# Mutating a helical minibinder against a DUF3127 domain-containing protein

The starting design is an 86-residue, four-helix minibinder that lies across the strands of a DUF3127 domain-containing protein from the Bacteroidota/Chlorobiota group. All structures and binding effects here are computed and would need confirming by experiment.

Target: MNIKGKLVEKFETVQITETFKKREFIIQDNKNPEYPEYIKVELIQDKVDLLDSLNTGDEINVLINIKGRKWEDKEGTIKYFNSIQGWKIETETQSMSQENQPENINQEPEEDLPF

Starting design: SRKMKLAKDLFEFFSNIVKIYGKDESYFNYVDYFRADVIKKMKKYNLDDEYTKDELDDMIMEGLMYLQKGNEKKAREAILEILGVQ

In silico complex, binder last:
Amino acid sequence: MNIKGKLVEKFETVQITETFKKREFIIQDNKNPEYPEYIKVELIQDKVDLLDSLNTGDEINVLINIKGRKWEDKEGTIKYFNSIQGWKIETETQSMSQENQPENINQEPEEDLPF
Amino acid sequence: SRKMKLAKDLFEFFSNIVKIYGKDESYFNYVDYFRADVIKKMKKYNLDDEYTKDELDDMIMEGLMYLQKGNEKKAREAILEILGVQ
């Protein structure tokens, strides 16, 4: 699952606990240019560093997981919590670099063994 | 008691999370990470095998929810009730 768009805002990394950190950013999805979508994406742990090489205005492709938690409190009220978690960010420059390093593209066809 | 000392450590831990998040509720999606930290604190007192995942998750959710509402008394009561103190 992915979101393509323009990086429009980078927030600072926040250390939440001694062992857990988070960083947020906003991606503008212009799939419908009359109605842009401004989507908050969260990066956790070592993924917070994915933004270090990026600048606002960059066109990016963000690979995401949609997170959701259901919880019933003691009063019997059911609550739902959603977040959009990023785990990989692609740019045109990075994609071009990866295109030049194919590994194991050859699945050899067995047709050269006629027996 | 070991459980009372643990309850104080957990109350402080939850309070620090809420100070950072304020009114933002997105932290409820990261309970699995907070449970890992809670288990580490429980190991300090040899209590890490005493509770189910659901009991720990309920304690974390209730503690954080009451602290976010500014109700420290109910947050402490929720922690103590789950730990089985008093």
């Amino acid at each position: 699952m992915n979101i393509k768009g323009k990086l429009v805002e980078k927030f600072e990394t926040v250390q939440i606990t001694e062992t857990f950190k988070k960083r947020e950013f906003i991606i503008q999805d212009n799939k419908n240019p009359e109605y842009p979508e401004y989507i908050k994406v969260e990066l956790i742990q070592d993924k917070v560093d994915l933004l270090d090489s990026l600048n606002t205005g960059d066109e990016i492709n963000v690979l995401i997981n949609i997170k959701g938690r259901k919880w019933e409190d003691k009063e019997g009220t059911i609550k739902y919590f959603n977040s959009i978690q990023g785990w990989k960010i692609e740019t045109e420059t990075q994609s071009m670099s990866q295109e030049n390093q194919p590994e194991n593209i050859n699945q050899e066809p067995e047709e050269d063994l006629p027996f | 008691s070991r459980k009372m000392k643990l309850a104080k450590d957990l109350f402080e831990f939850f309070s620090n999370i809420v100070k950072i998040y304020g009114k933002d509720e997105s932290y409820f999606n990261y309970v699995d990470y907070f449970r890992a930290d809670v288990i580490k604190k429980m190991k300090k007192y040899n209590l890490d095998d005493e509770y189910t995942k659901d009991e720990l998750d309920d304690m974390i959710m209730e503690g954080l929810m009451y602290l976010q509402k500014g109700n420290e008394k109910k947050a402490r009561e929720a922690i103590l009730e789950i730990l089985g103190v008093q």

Helix 1 rests against target Ile16 and Thr17. Helix 2 runs through the middle of the site, meeting target Phe20, Glu42, Ile44 and Phe81. Helix 3 covers target Arg69 and Trp71, and helix 4 reaches target Lys74.

All mutations are in the binder. Each variant is built on and compared with the template, meaning the best design so far.

## Phe28→Tyr + Tyr30→Met

For this pair, the model expects binding to fall. Tyr28 still meets target Phe81, and Met30 still touches target Phe20, Glu42 and Ile44. However, binder positions 30 and 26 both lose their hydrogen bonds to Glu42. Covering a carboxylate while removing its partners is a plausible cost.

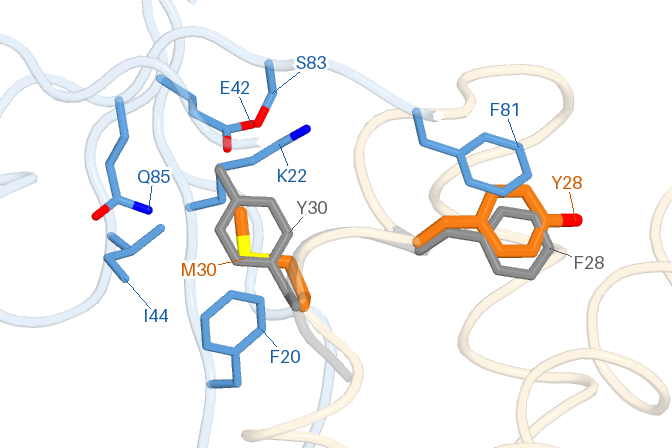
Tyr30→Met + Phe28→Tyr near target Phe20, Glu42, Ile44 and Phe81, with old side chains gray, new ones orange and target residues blue. In every panel, a dashed line is a polar contact in that particular model; the text counts only contacts that most of the models share.

## Asp37→Tyr + Met61→Asp

Predicted binding deteriorates sharply versus the template. Asp37 normally hydrogen-bonds to target Thr17 and Thr19, while Met61 nestles among target Arg69, Trp71 and Phe81. The variant cannot be placed reliably, so we can only guess that a bulky ring at the polar site or a charge between the aromatics is responsible.

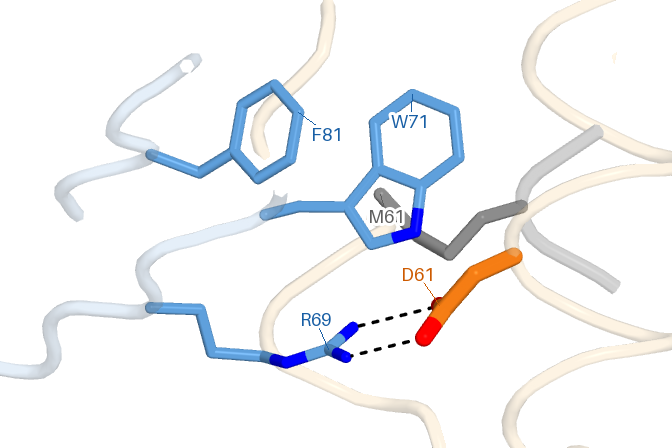
Met61→Asp with target Arg69, Trp71 and Phe81.

## Ile17→Leu + Phe28→Glu

The computed call is weaker binding than the template. Leu17 keeps target Ile16 but loses Thr17. Glu28 stays against target Phe81 and adds a backbone hydrogen bond to target Arg69, while binder Ser26 loses its bond to target Glu42. Poorer nonpolar contact may outweigh the gains.

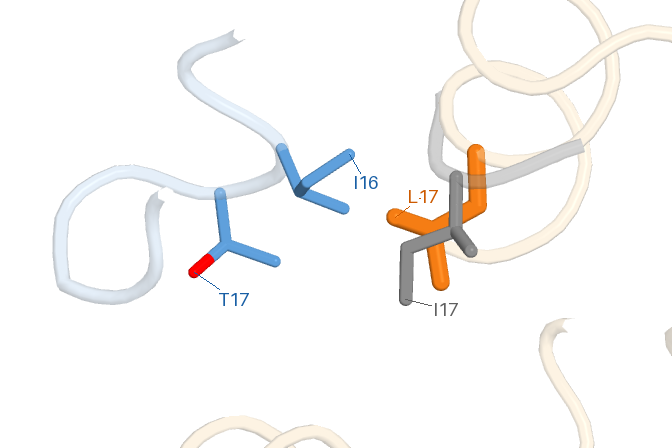
Ile17→Leu beside target Ile16 and Thr17.

## Val31→Trp + Met61→Leu

Here the model expects binding to fall steeply. Trp31 touches target Arg69 as valine does, but Leu61 retains only target Trp71, losing Arg69 and Phe81, and the whole binder shifts. Branched leucine may lack methionine's reach, or the large indole may displace the helices.

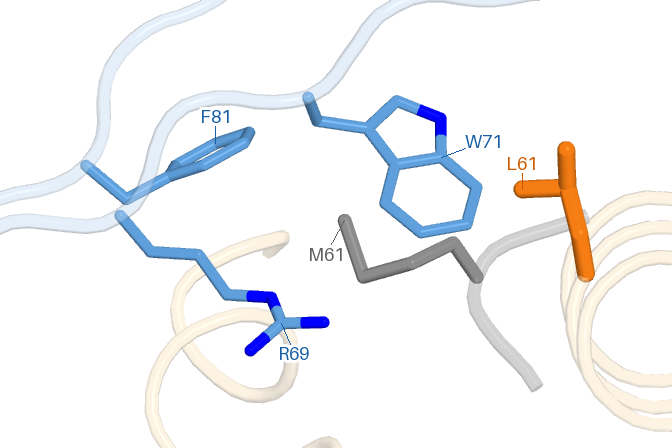
Met61→Leu with target Arg69, Trp71 and Phe81.

## Tyr33→Phe + Asp57→Glu

Predicted binding holds about steady, and the template stays. Phe33 preserves the contacts with target Phe20 and Ile44, and Glu57 preserves the salt bridge to target Arg69. The hydroxyl at 33 and the exact length of the acid at 57 therefore seem to matter little.

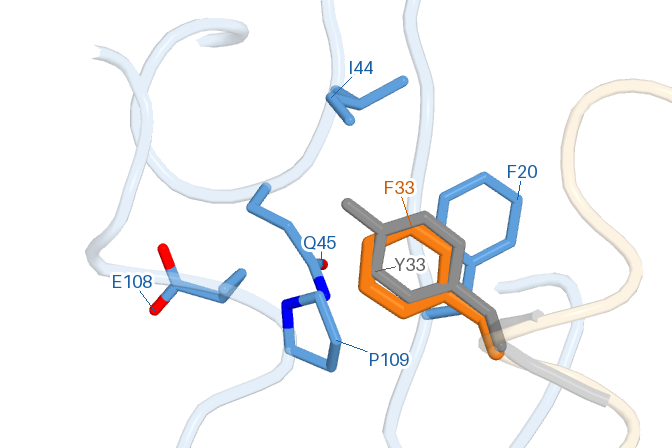
Tyr33→Phe near target Phe20, Ile44 and Gln45.

## Tyr30→Ser + Tyr33→Thr

The prediction comes out weaker than the template. Both small side chains still touch target Phe20, but neither reaches target Ile44, and the hydrogen bonds to target Glu42 disappear. A hydroxyl close to the backbone apparently cannot replace one carried on a ring.

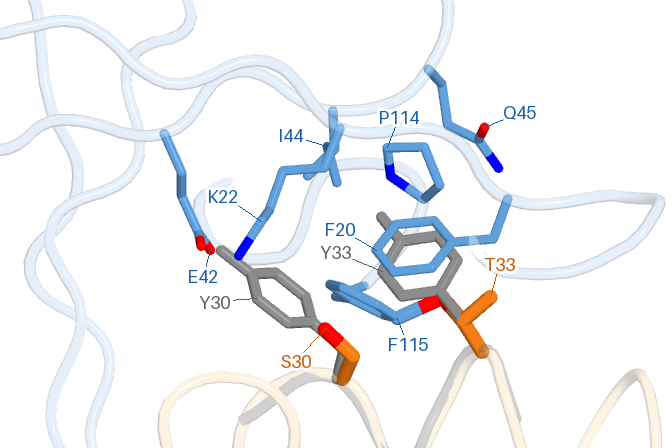
Tyr30→Ser + Tyr33→Thr near target Phe20, Glu42 and Ile44.

## Phe28→Met + Tyr30→Leu

With these mutations, binding is expected to drop. Met28 maintains contact with target Phe81, whereas Leu30 keeps only target Phe20, giving up Glu42 and Ile44. Binder Ser26 again loses its bond to Glu42, which suggests that Tyr30 helps organize this polar patch.

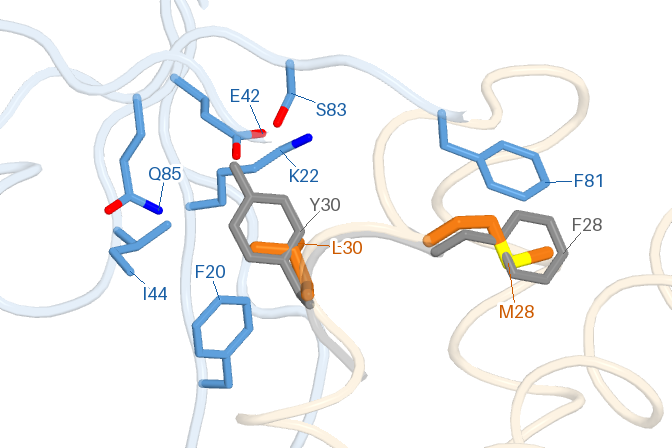
Tyr30→Leu + Phe28→Met near target Phe20, Glu42, Ile44 and Phe81.

## Glu25→Asn + Tyr27→Met

Modelled binding improves over the template, so both mutations carry forward. Asn25 touches target Phe81 as glutamate does, and position 27 has no lasting target contact before or after. Binder Met65 gains a contact with target Lys79, but the contacts offer little explanation beyond that.

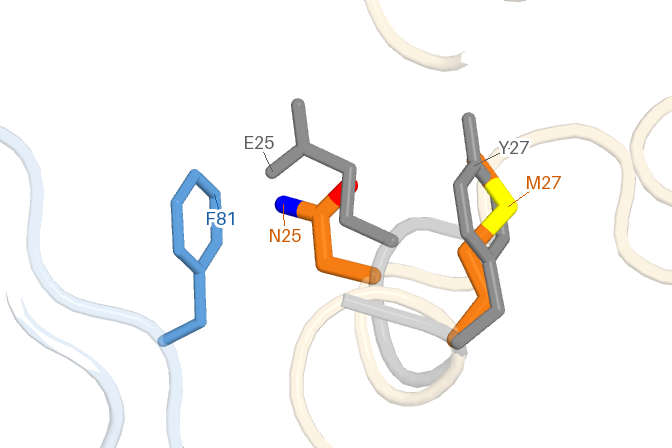
Glu25→Asn + Tyr27→Met with target Phe81.

## Asp24→Arg + Glu81→Tyr

The model's call is weaker binding relative to the new template. There, binder loop residue Asp24 bridges to target Lys22 and Lys40, despite the nearby target acids Glu24 and Glu42. Arg24 pairs with target Glu24 instead but sits near the positive Lys22. On helix 4, Tyr81 gives up the salt bridge to target Lys74. Either trade could hurt.

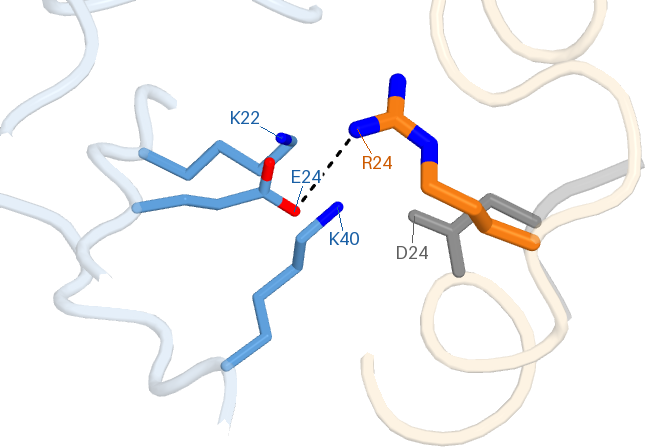
Asp24→Arg among target Lys22, Glu24 and Lys40.

## Phe28→Tyr + Asn29→Asp

For this variant, the model expects binding to hold, leaving the template unchanged. Tyr28 stays on target Phe81. Asp29 keeps its neighbors, target Lys67, Phe81 and Asn82, but swaps a hydrogen bond to the Phe81 backbone for bonds to target Ser83 and the Arg69 backbone. The exchange looks roughly even.

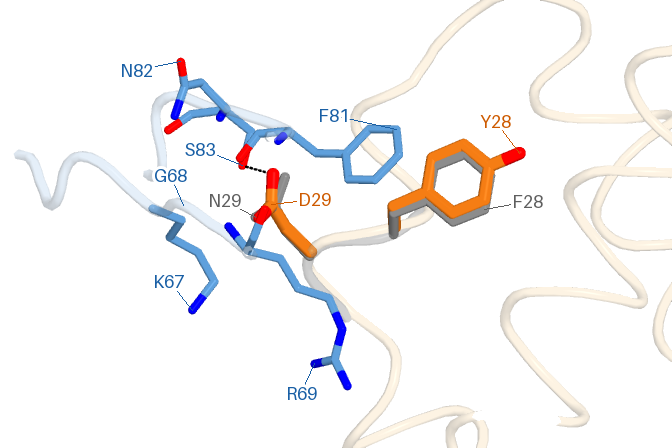
Asn29→Asp + Phe28→Tyr near target Lys67, Arg69, Phe81, Asn82 and Ser83.

## Phe13→Trp + Tyr30→Phe

Computed binding deteriorates versus the template. Trp13 still leans on target Thr17. Phe30 retains target Phe20 and Ile44 but touches target Glu42 without a hydroxyl to donate a hydrogen bond. That loss fits the other Tyr30 replacements, although the extra bulk at 13 could contribute.

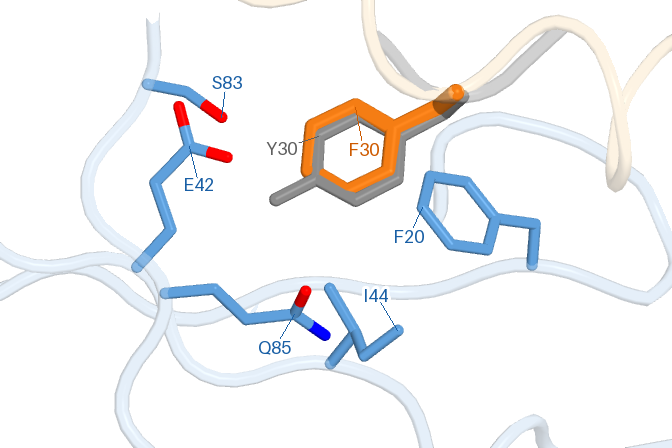
Tyr30→Phe near target Phe20, Glu42 and Ile44.

## Asp24→Lys + Val31→Leu

The prediction for this pair is weakened binding. Lys24 pairs with target Glu24 but faces target Lys22 and Lys40, the aspartate's former partners. Leu31 remains against target Arg69, which trades a salt bridge with binder Asp57 for one with binder Asp32. As with arginine, positive charge at 24 seems a poor match.

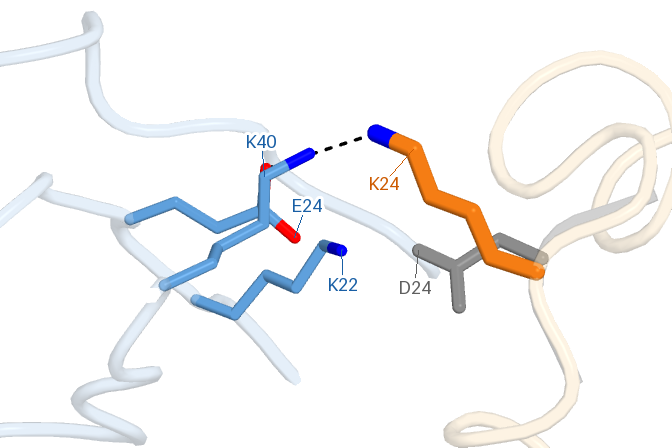
Asp24→Lys among target Lys22, Glu24 and Lys40.

## Ile17→Leu + Glu62→Asp

The model expects these mutations to lower binding. Leu17 only grazes target Ile16 and Thr17, both of which isoleucine contacts. The shorter Asp62 loses the salt bridge to target Lys74 and hardly reaches target Trp71. Preserving chemical class is apparently not enough when shape and reach change.

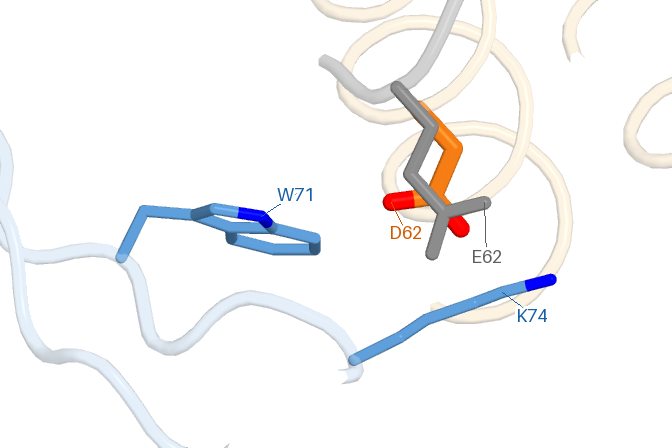
Glu62→Asp beside target Trp71 and Lys74.

## Phe34→Ser + Asp37→Glu

Predicted binding declines against the template. Ser34 abandons the ring's contacts with target Ile16, Thr17 and Phe20. Glu37 keeps the hydrogen bond to target Thr19, loses the one to Thr17 and approaches target Glu18. Lost hydrophobic cover and charge repulsion are both plausible causes.

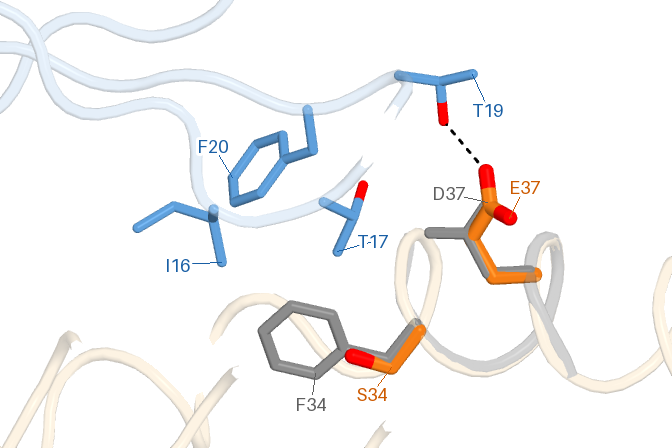
Asp37→Glu + Phe34→Ser near target Ile16, Thr17, Thr19 and Phe20.

## Asn29→His + Met61→Phe

The computed call is a weaker interaction than the template's. His29 touches target Lys67 and Ser83 but loses Phe81 and Asn82, including the backbone hydrogen bond. Phe61 retains methionine's neighbors, so suspicion falls more on position 29, though the pair cannot be separated.

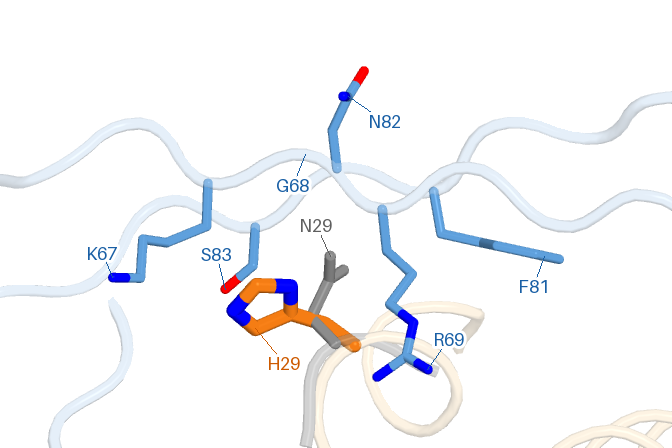
Asn29→His near target Lys67, Phe81, Asn82 and Ser83.

## Phe13→Leu + Lys40→Leu

For this pair, the model expects binding to rise, and both mutations join the template. Leu13 keeps the contact with target Thr17. Leu40 just brushes target Thr19, where the lysine makes no steady contact. Binder Asp37 now rests against Thr17 and bonds to the Thr19 backbone. A closer fit there may explain the gain, despite bringing Asp37 near target Glu18.

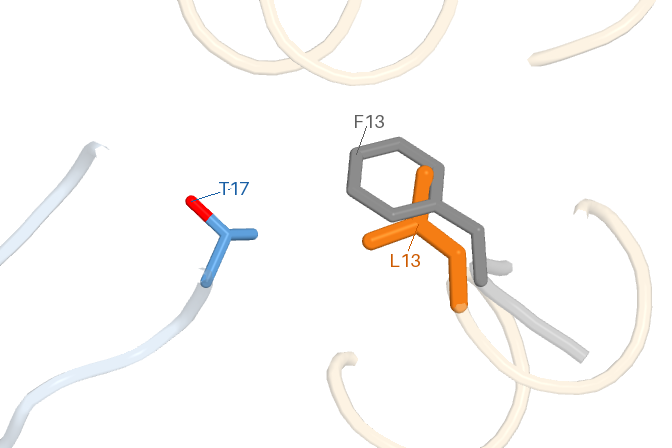
Phe13→Leu beside target Thr17.

## Asp32→Pro + Tyr33→Asp

Modelled binding deteriorates versus the updated template. Position 32 only skims target Arg69 either way, but proline may strain helix 2. Asp33 loses target Ile44 and puts a charge against target Phe20, probably an unwelcome substitute for a ring.

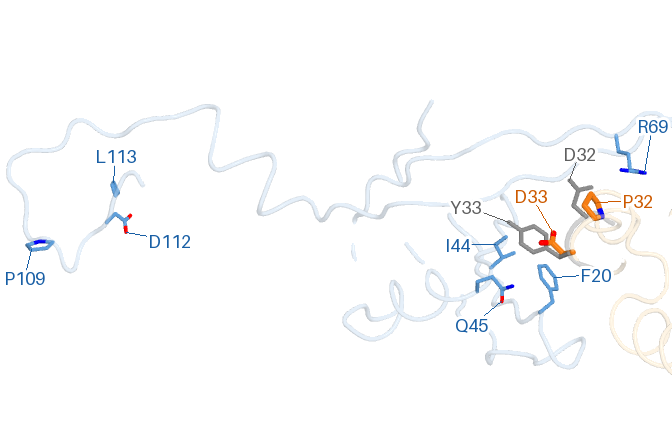
Tyr33→Asp + Asp32→Pro near target Phe20, Ile44 and Arg69.

## Ser26→Thr + Ile82→Tyr

The model's call is improved binding, making this the new template. Thr26 keeps the hydrogen bond to target Glu42 and, with its extra methyl group, fits against Glu42 and target Ser83. On helix 4, Tyr82 reaches target Lys74, whereas isoleucine has no stable contact. Either addition could supply the gain.

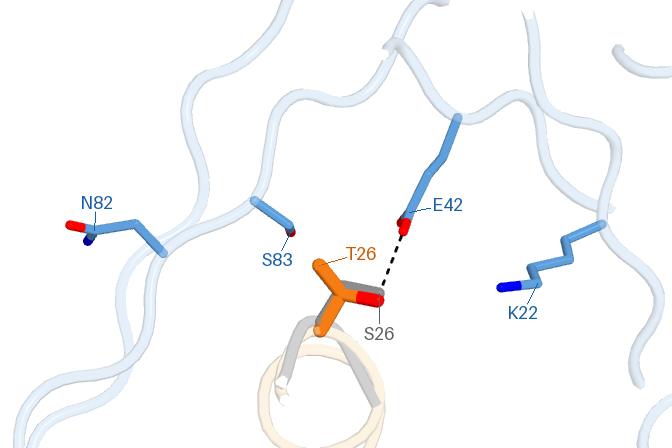
Ser26→Thr near target Lys22, Glu42, Asn82 and Ser83.

## Phe28→Leu + Tyr33→Arg

Here binding is expected to fall sharply. Leu28 still meets target Phe81, but Arg33 keeps only target Phe20 and loses Ile44. Binder Phe34 also leaves target Ile16, and binder Thr26 sits less snugly on target Glu42. A charge on this hydrophobic patch may unsettle much of helix 2.

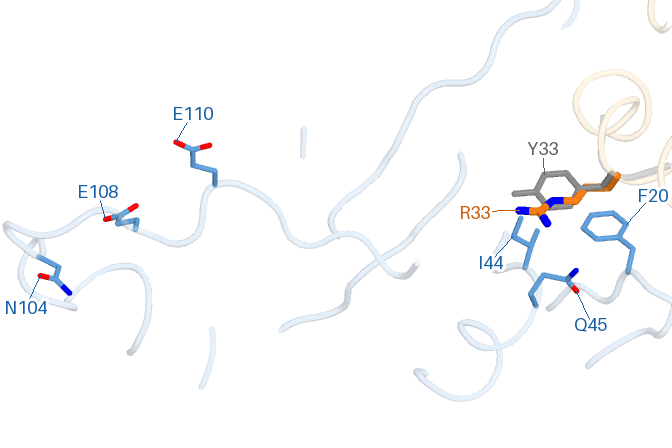
Tyr33→Arg near target Phe20, Ile44 and Gln45.

## What this target wants from a binder

The best design combines Phe13→Leu + Glu25→Asn + Ser26→Thr + Tyr27→Met + Lys40→Leu + Ile82→Tyr. It is predicted to bind far better than the start, with a confidently modelled interface.

Final design: SRKMKLAKDLFELFSNIVKIYGKDNTMFNYVDYFRADVILKMKKYNLDDEYTKDELDDMIMEGLMYLQKGNEKKAREAILEYLGVQ

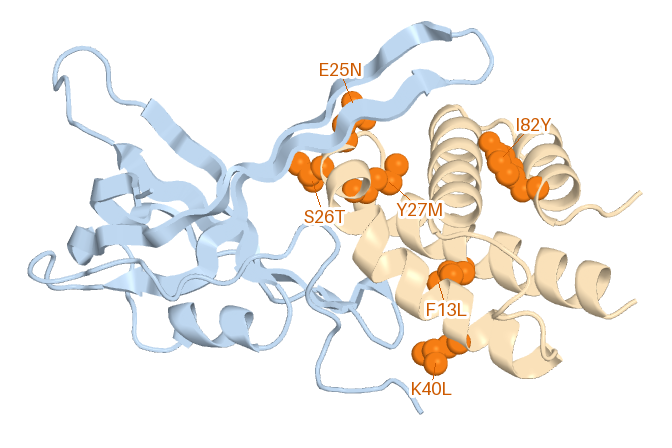
The final complex, with the target pale blue, the binder pale orange and side chains that differ from the start as orange spheres.

Because the mutations come in pairs, preferences at single positions are inferences. The predictions favor an aromatic face on helix 2, with binder Tyr30, Tyr33 and Phe34 gathered around target Phe20 and extending to Ile44 and Ile16. Position 30 appears to need tyrosine's hydrogen bond to target Glu42, whereas phenylalanine seems adequate at 33. Compact hydrogen-bonding residues suit the surroundings: threonine at 26, asparagine or aspartate at 29, and aspartate at 37.

On helix 3, the predictions favor flexible Met61 among target Arg69, Trp71 and Phe81, an acid at 57 for Arg69, and glutamate at 62 for target Lys74. Binder Glu81 and Tyr82 engage that same lysine. Elsewhere, they favor binder Ile17 against target Ile16 and Thr17, binder Asp24 near target Lys40, and a ring at 28 against target Phe81.

The changes to avoid, going by the predictions, are replacing Tyr30, shrinking the rings at 33 or 34, putting charge at 33 or 61, making 24 positive and shortening Glu62.